Q: A histidine sits in a loop at the binding site, with tyrosines and prolines nearby. What protein is this?

A: The target is a DUF7662 domain-containing protein from Clostridia, possibly just one domain of it. All structures and binding outcomes here are computed, not measured.

Q: The target sequence is: MDINAIVLELMSRIKVLEEKMKALEEKCDLRKTDKPSFPFDKISDKYRSLAEHLYEKWEKRITLSYGEIEAILGFQLPPTAYKIPRSYWANTLTHTYATSWLSVGYKAKVDIDTFTVTFDRSLL

The starting design, a 66-residue minibinder, is: GNEEELNKKRAEKRFDFLMREFPEDPDVIDEFIEFIFKNGLFGLSEKELKRKFREFRREWRREGLL

Here is the predicted structure of the unmutated complex.
Amino acid sequence: MDINAIVLELMSRIKVLEEKMKALEEKCDLRKTDKPSFPFDKISDKYRSLAEHLYEKWEKRITLSYGEIEAILGFQLPPTAYKIPRSYWANTLTHTYATSWLSVGYKAKVDIDTFTVTFDRSLL
Amino acid sequence: GNEEELNKKRAEKRFDFLMREFPEDPDVIDEFIEFIFKNGLFGLSEKELKRKFREFRREWRREGLL
């Protein structure tokens, strides 16, 4: 029994399994199969288009500029978003508009230097 | 610099407080935060802040409806 041949055989099997896993992940798209129903009752009409955009795109990480967000919403973000962006994009239910990303399953993180927001569907 | 950043932190606390106290008025709160910045009102107590906000909201509603 040649131990080098066994190691090569195991490496080959691991590579095949990795390729099969990748193919299954692409076919299933585990994020799409775990996708909850859209939370219509928890999202106000005003911010619904942002929630729908995040829900439809469903990528693990979505980065949008303020301009892109305003285009999705159909109105300019309020002065608060520009003056105190960390508070405006805080991931807290005390901010009723925050349900537009929290209820969909995302957490927001603002880059105050570029005025861009990254929405992450966090792992547990 | 340093004073500007301190005033931002003060405004952030006021925003969070107002959103908790007046969850039905986010648009008015957004305008009131701008008013705080314009008038340098970063040092109001919570009691004074509520009183000033209600006064502002009354004026905001009157002007917005007329």

Each trial alters the template, meaning the best design so far. The first is D30H. Binder Asp30, in helix 2, rests against target Pro78 and hydrogen-bonds to Thr80. Does the predicted hold change?

A: Yes, it is predicted to hold on better, and D30H enters the template. His30 keeps the hydrogen bond and packs against target Pro78, Thr80, Tyr88 and Tyr97, while binder Ile33 now meets Thr80. The ring probably fills more space while still offering a polar atom.

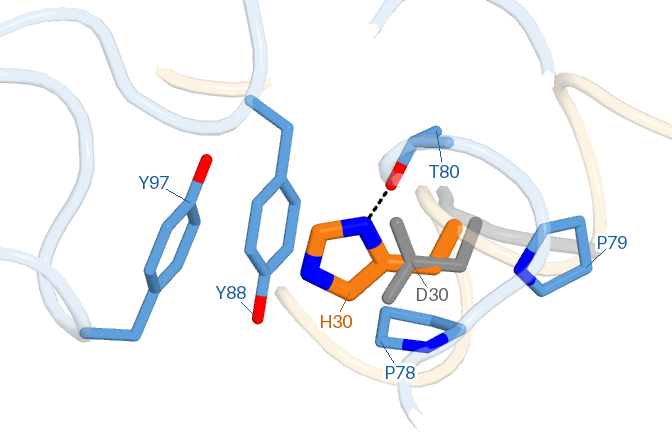
D30H, with the old side chain gray, the new one orange, and target Pro78, Pro79, Thr80, Tyr88 and Tyr97 blue. Only one of the repeated predictions is pictured each time, with dashes for its possible hydrogen bonds; some don't hold up in repeat predictions, and the text doesn't count them.

Q: In helix 2, binder Ile33 touches target Thr80, and Phe37 lies against target Lys83 and Ile84. Which way would I33A/F37D move binding?

A: Sharply downward in the prediction, with no reliable bound arrangement. Both changes remove hydrophobic bulk, a likely cause, but their shares can't be separated.

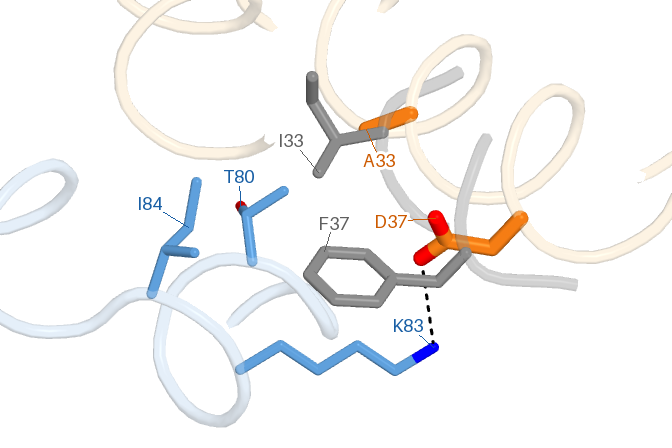
I33A/F37D with target Thr80, Lys83 and Ile84.

Q: Binder Phe15, in helix 1, contacts target Thr80, Ile84, Ser87, His95 and Tyr97. His30 has its Thr80 hydrogen bond and packing. Is binding lost with F15L/H30L?

A: Yes, predicted binding declines steeply, and the binder's placement becomes uncertain. Leucine lacks a flat ring and cannot hydrogen-bond through its side chain, so either change could be responsible.

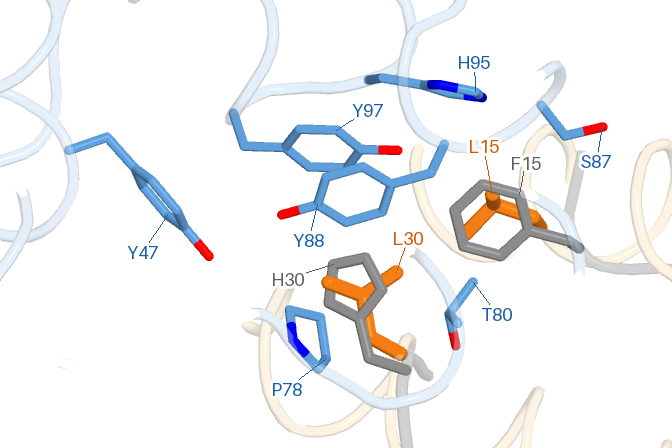
F15L/H30L with target residues including Thr80, Tyr88, His95 and Tyr97.

Q: In helix 1, binder Lys8 grazes target Lys83 and Ile84, and Ala11 grazes Ile84. Tighter or looser after K8E/A11L?

A: Looser, as modelled. Glu8 stays marginal. Leu11 packs against target Ile84, but binder Phe37 loses that contact, so the leucine may just displace a useful neighbour.

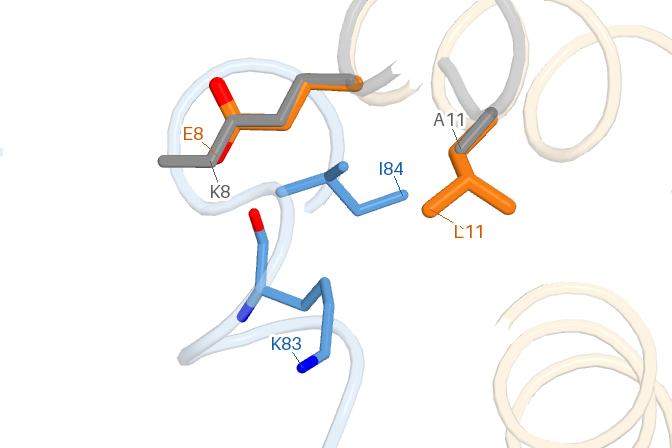
K8E/A11L with target Lys83 and Ile84.

Q: Binder Glu12, in helix 1, lies against target Ile84 and Ser87, and Phe15 spans from target Thr80 to His95. Is E12T/F15L a better binder than the template?

A: No, it is predicted to be far poorer, with no dependable docking. F15L recurring in a large drop casts suspicion on losing the ring, though threonine is also shorter than glutamate and less suited to a helix.

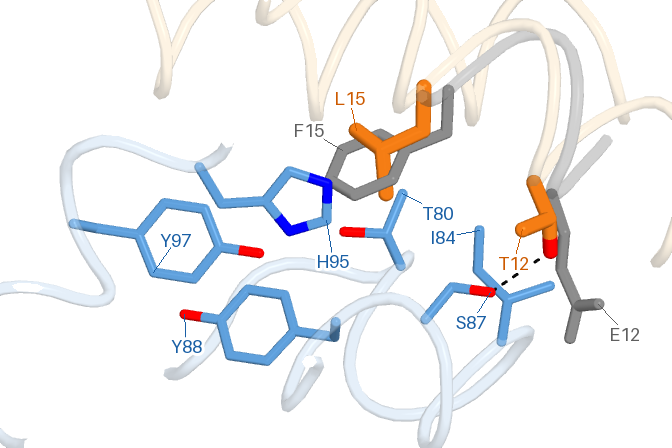
E12T/F15L with target residues including Ile84, Ser87 and His95.

Q: Binder Lys8 skims target Lys83 and Ile84, and Pro26, in helix 2, skims target Thr96. Is K8I/P26E worth pursuing?

A: Yes, it is predicted to bind better, and both changes join the template. Ile8 remains peripheral, while Glu26 hydrogen-bonds to target Tyr47 and Thr96 and packs against Tyr97. Reaching those polar groups is the likelier explanation, though neither change is tested alone.

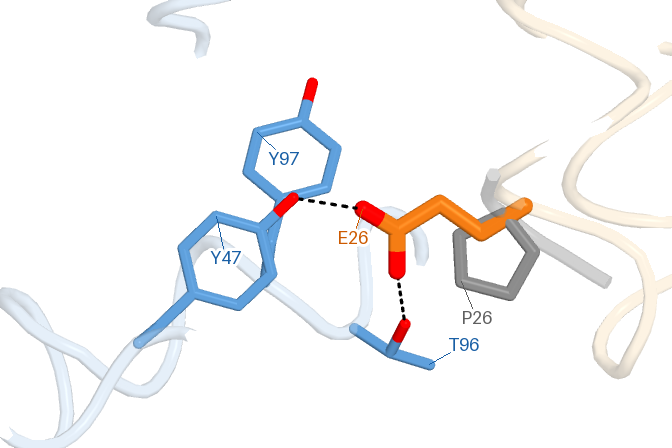
P26E with target Tyr47, Thr96 and Tyr97.

Q: Binder Ala11 brushes target Ile84, and Asp27, in helix 2, forms a salt bridge with target Lys46. Does A11Q/D27E hold on any differently?

A: Yes, it is predicted to lose hold. Gln11 adds little and Glu27 keeps the bridge, but binder Glu26 loses its bond to target Thr96, and Ile33 leaves target Thr80. The longer side chains may shift helix 2.

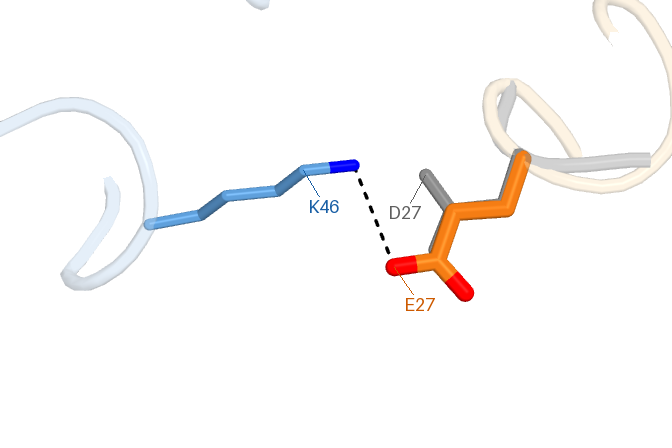
D27E with target Lys46.

Q: Binder Glu34, in helix 2, rests on target Pro79. In what direction, if any, would E34L move binding?

A: Far downward, by the prediction. Leu34 still touches Pro79, but binder Phe37 loses target Ile84. Those contacts hardly explain so large a drop; perhaps the negative charge matters near target Lys83.

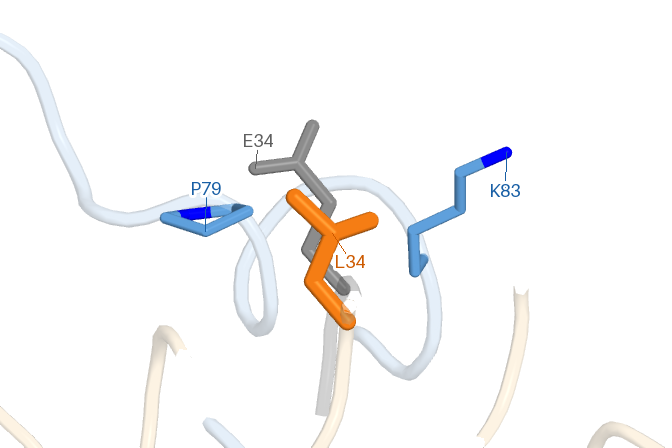
E34L with target Pro79 and Lys83.

Q: Binder Glu12 meets target Ile84 and Ser87; Phe15 now meets those plus Thr80 and His95. Is binding lost with E12W/F15N?

A: Yes, heavily in the prediction, and no convincing complex emerges. Tryptophan may crowd the surface, while the small, polar asparagine probably cannot replace the ring's packing.

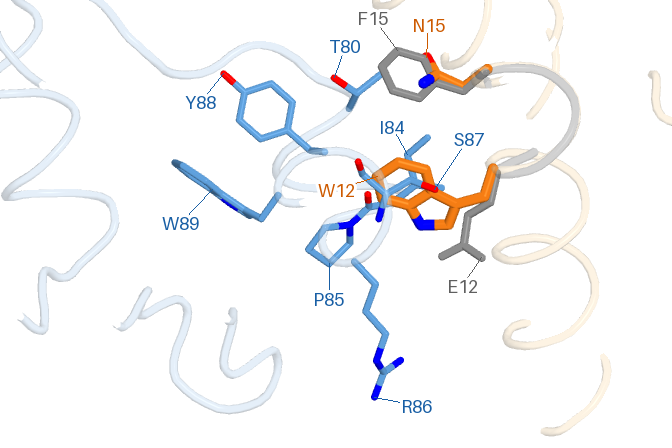
E12W/F15N laid onto the earlier design's pose, with target residues including Thr80, Ile84 and Ser87.

Q: Next is E12H/E26N. Binder Glu12 lies on target Ile84 and Ser87, and Glu26 bonds to target Tyr47 and Thr96 and touches Tyr97. Tighter or looser?

A: Much looser, as computed, with the binder's position unresolved. Two negative charges disappear from beside a site carrying lysines and an arginine, and asparagine has less reach. Either change may matter.

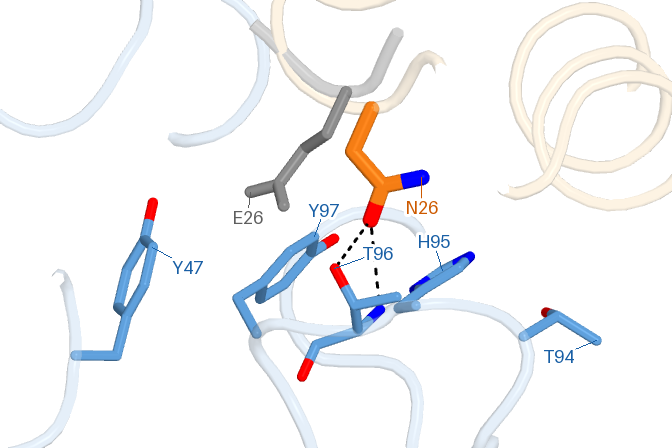
E26N with target residues including Tyr47, Thr96 and Tyr97.

Q: Binder Met19, in helix 1, touches target His95, and Glu31, in helix 2, only just reaches target Pro79. Is M19F/E31D the better binder?

A: No, it is expected to be much poorer, and no trustworthy placement appears. A rigid ring may not fit where flexible methionine does, though the shortened acid could contribute.

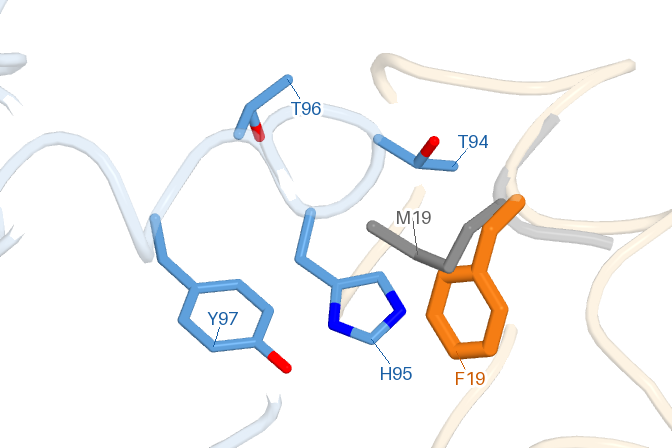
M19F laid onto the earlier design's pose, with target Thr94, His95, Thr96 and Tyr97.

Q: Binder Asp16, in helix 1, hydrogen-bonds to target His95, and Glu34 sits on target Pro79. Is D16M/E34D worth pursuing?

A: Yes, predicted binding improves, and both changes enter the template. Met16 packs against His95 in place of the hydrogen bond. Asp34 keeps Pro79 and gains a salt bridge to target Lys83. Binder Glu26 gives up target Tyr47 but now packs on Thr96 and bonds to its backbone too. Covering the histidine and placing the charge better are both plausible causes.

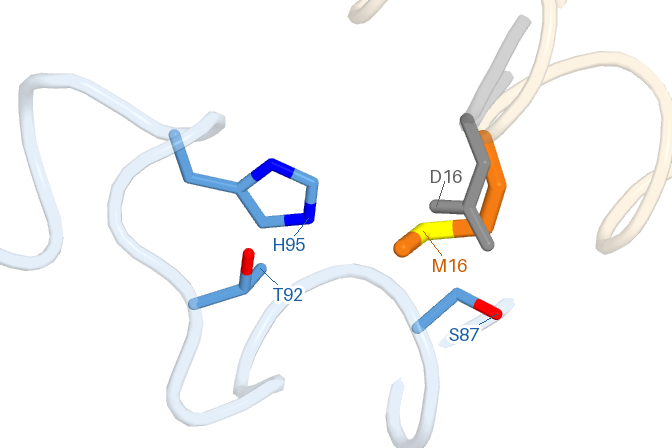
D16M with target Ser87, Thr92 and His95.

Q: Binder Ala11 lightly touches target Ile84, and Ile33 rests on target Thr80. Does A11L/I33F alter the hold?

A: Yes, the modelled hold weakens. Leu11 stays marginal, Phe33 keeps Thr80, and binder Phe37 adds target Pro79 and Thr80. However, binder Phe15 loses target His95, and Asp34 loses its bridge to target Lys83. The extra bulk seems to disturb the fit.

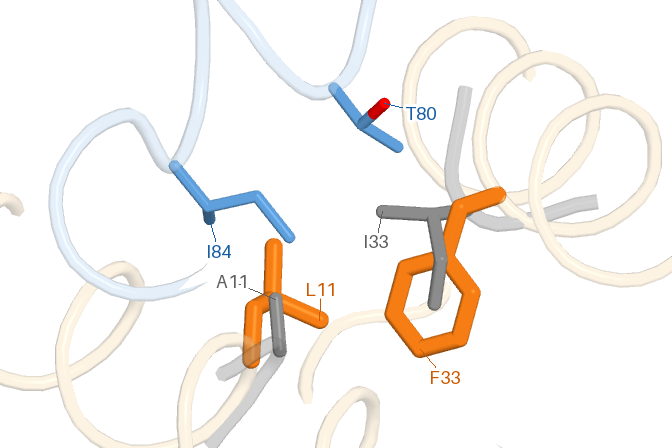
A11L/I33F with target Thr80 and Ile84.

Q: Binder Gly1 and Glu24 are loop residues with no lasting target contact. Which way would G1S/E24G move binding?

A: Predicted binding stays about where it is. Neither new residue engages the target, which probably explains it, and the template stands.

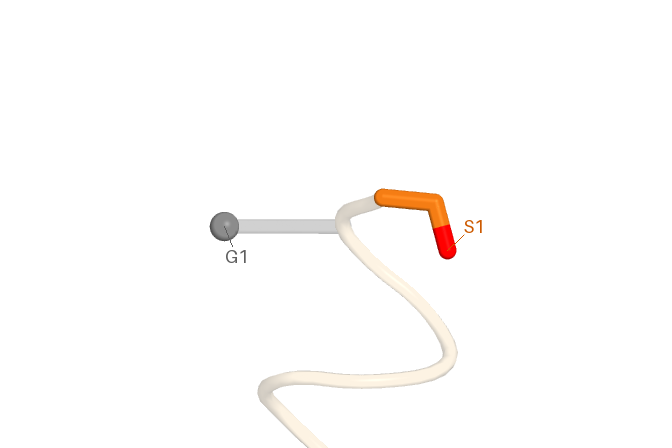
G1S, with the old binder laid onto the new pose and no target residue close enough to draw.

Q: Binder Phe37 lies against target Lys83 and Ile84. Is binding lost with F37W?

A: Yes, it declines in the prediction. Trp37 keeps Lys83 but loses Ile84, suggesting that the larger ring fits this spot less well.

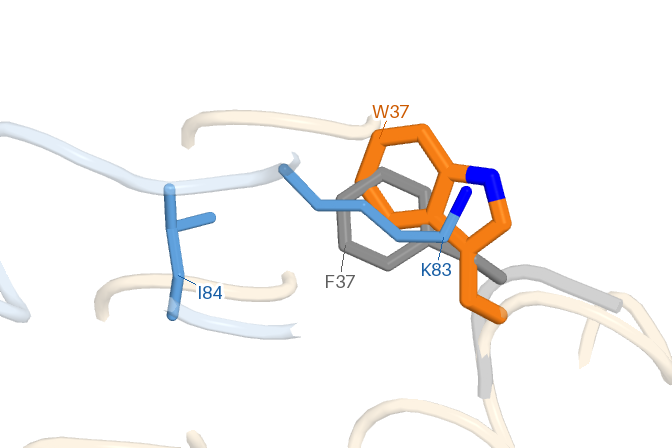
F37W with target Lys83 and Ile84.

Q: Binder Lys50 and Leu65, in helix 3, make no steady contact with the target. Tighter or looser after K50E/L65K?

A: Neither, really, as modelled. Both positions stay off the interface, where charge changes seem to matter little. Neither change is kept.

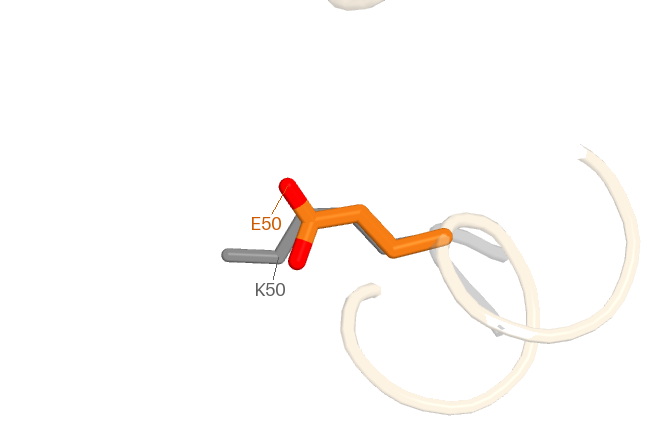
K50E, with no target residue close enough to draw.

Q: Binder Glu21, in helix 1, and Glu24, in a loop, also lack steady target contacts. Is E21K/E24G better than the template?

A: No, they are predicted to be on par, so the template stays. The new residues don't engage the target either, and these acids appear dispensable.

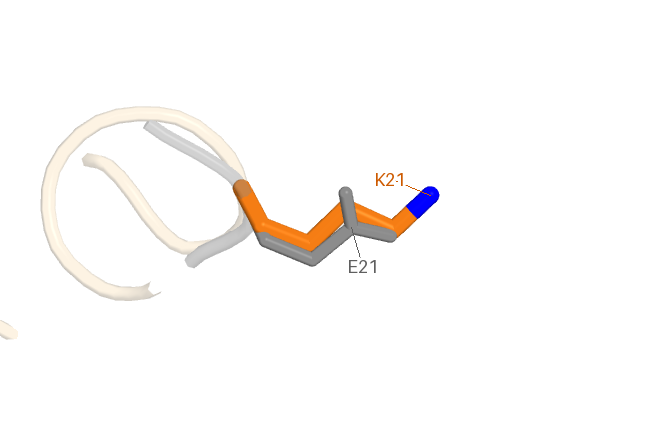
E21K, with no target residue close enough to draw.

Q: Which design is best overall?

A: The one carrying K8I/D16M/P26E/D30H/E34D. It is predicted to bind far better than the start, with a confidently modelled interface.

Its sequence is: GNEEELNIKRAEKRFMFLMREFPEDEDVIHEFIDFIFKNGLFGLSEKELKRKFREFRREWRREGLL

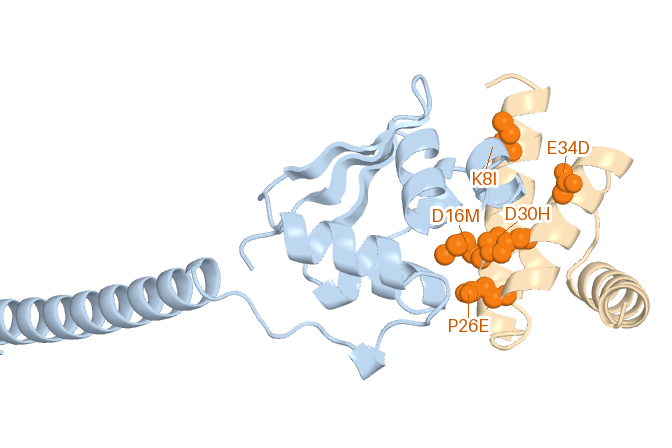
The whole final complex, with the target pale blue, the binder pale orange, and side chains that differ from the start as orange spheres.

Q: So what does this target want from a binder?

A: The predictions favor two helices presenting a snug hydrophobic patch edged with acids. In the patch, binder Phe15, Ile33 and Phe37 cover the surface around target Thr80 and Ile84, and flexible Met16 and Met19 lie against target His95. Binder His30 supplies a ring that packs against target tyrosines and hydrogen-bonds to Thr80.

At the edge, they favor binder Glu26 reaching target Thr96, short acids at 27 and 34 pairing with target Lys46 and Lys83, and Glu12 lying along target Ile84 and Ser87.

They disfavor leucine at binder position 34 and tryptophan at 37. Less certainly, because those changes come in pairs, they disfavor replacing Glu12, Phe15 or Met19, or enlarging Ala11 or Ile33. Changes away from the interface make little predicted difference.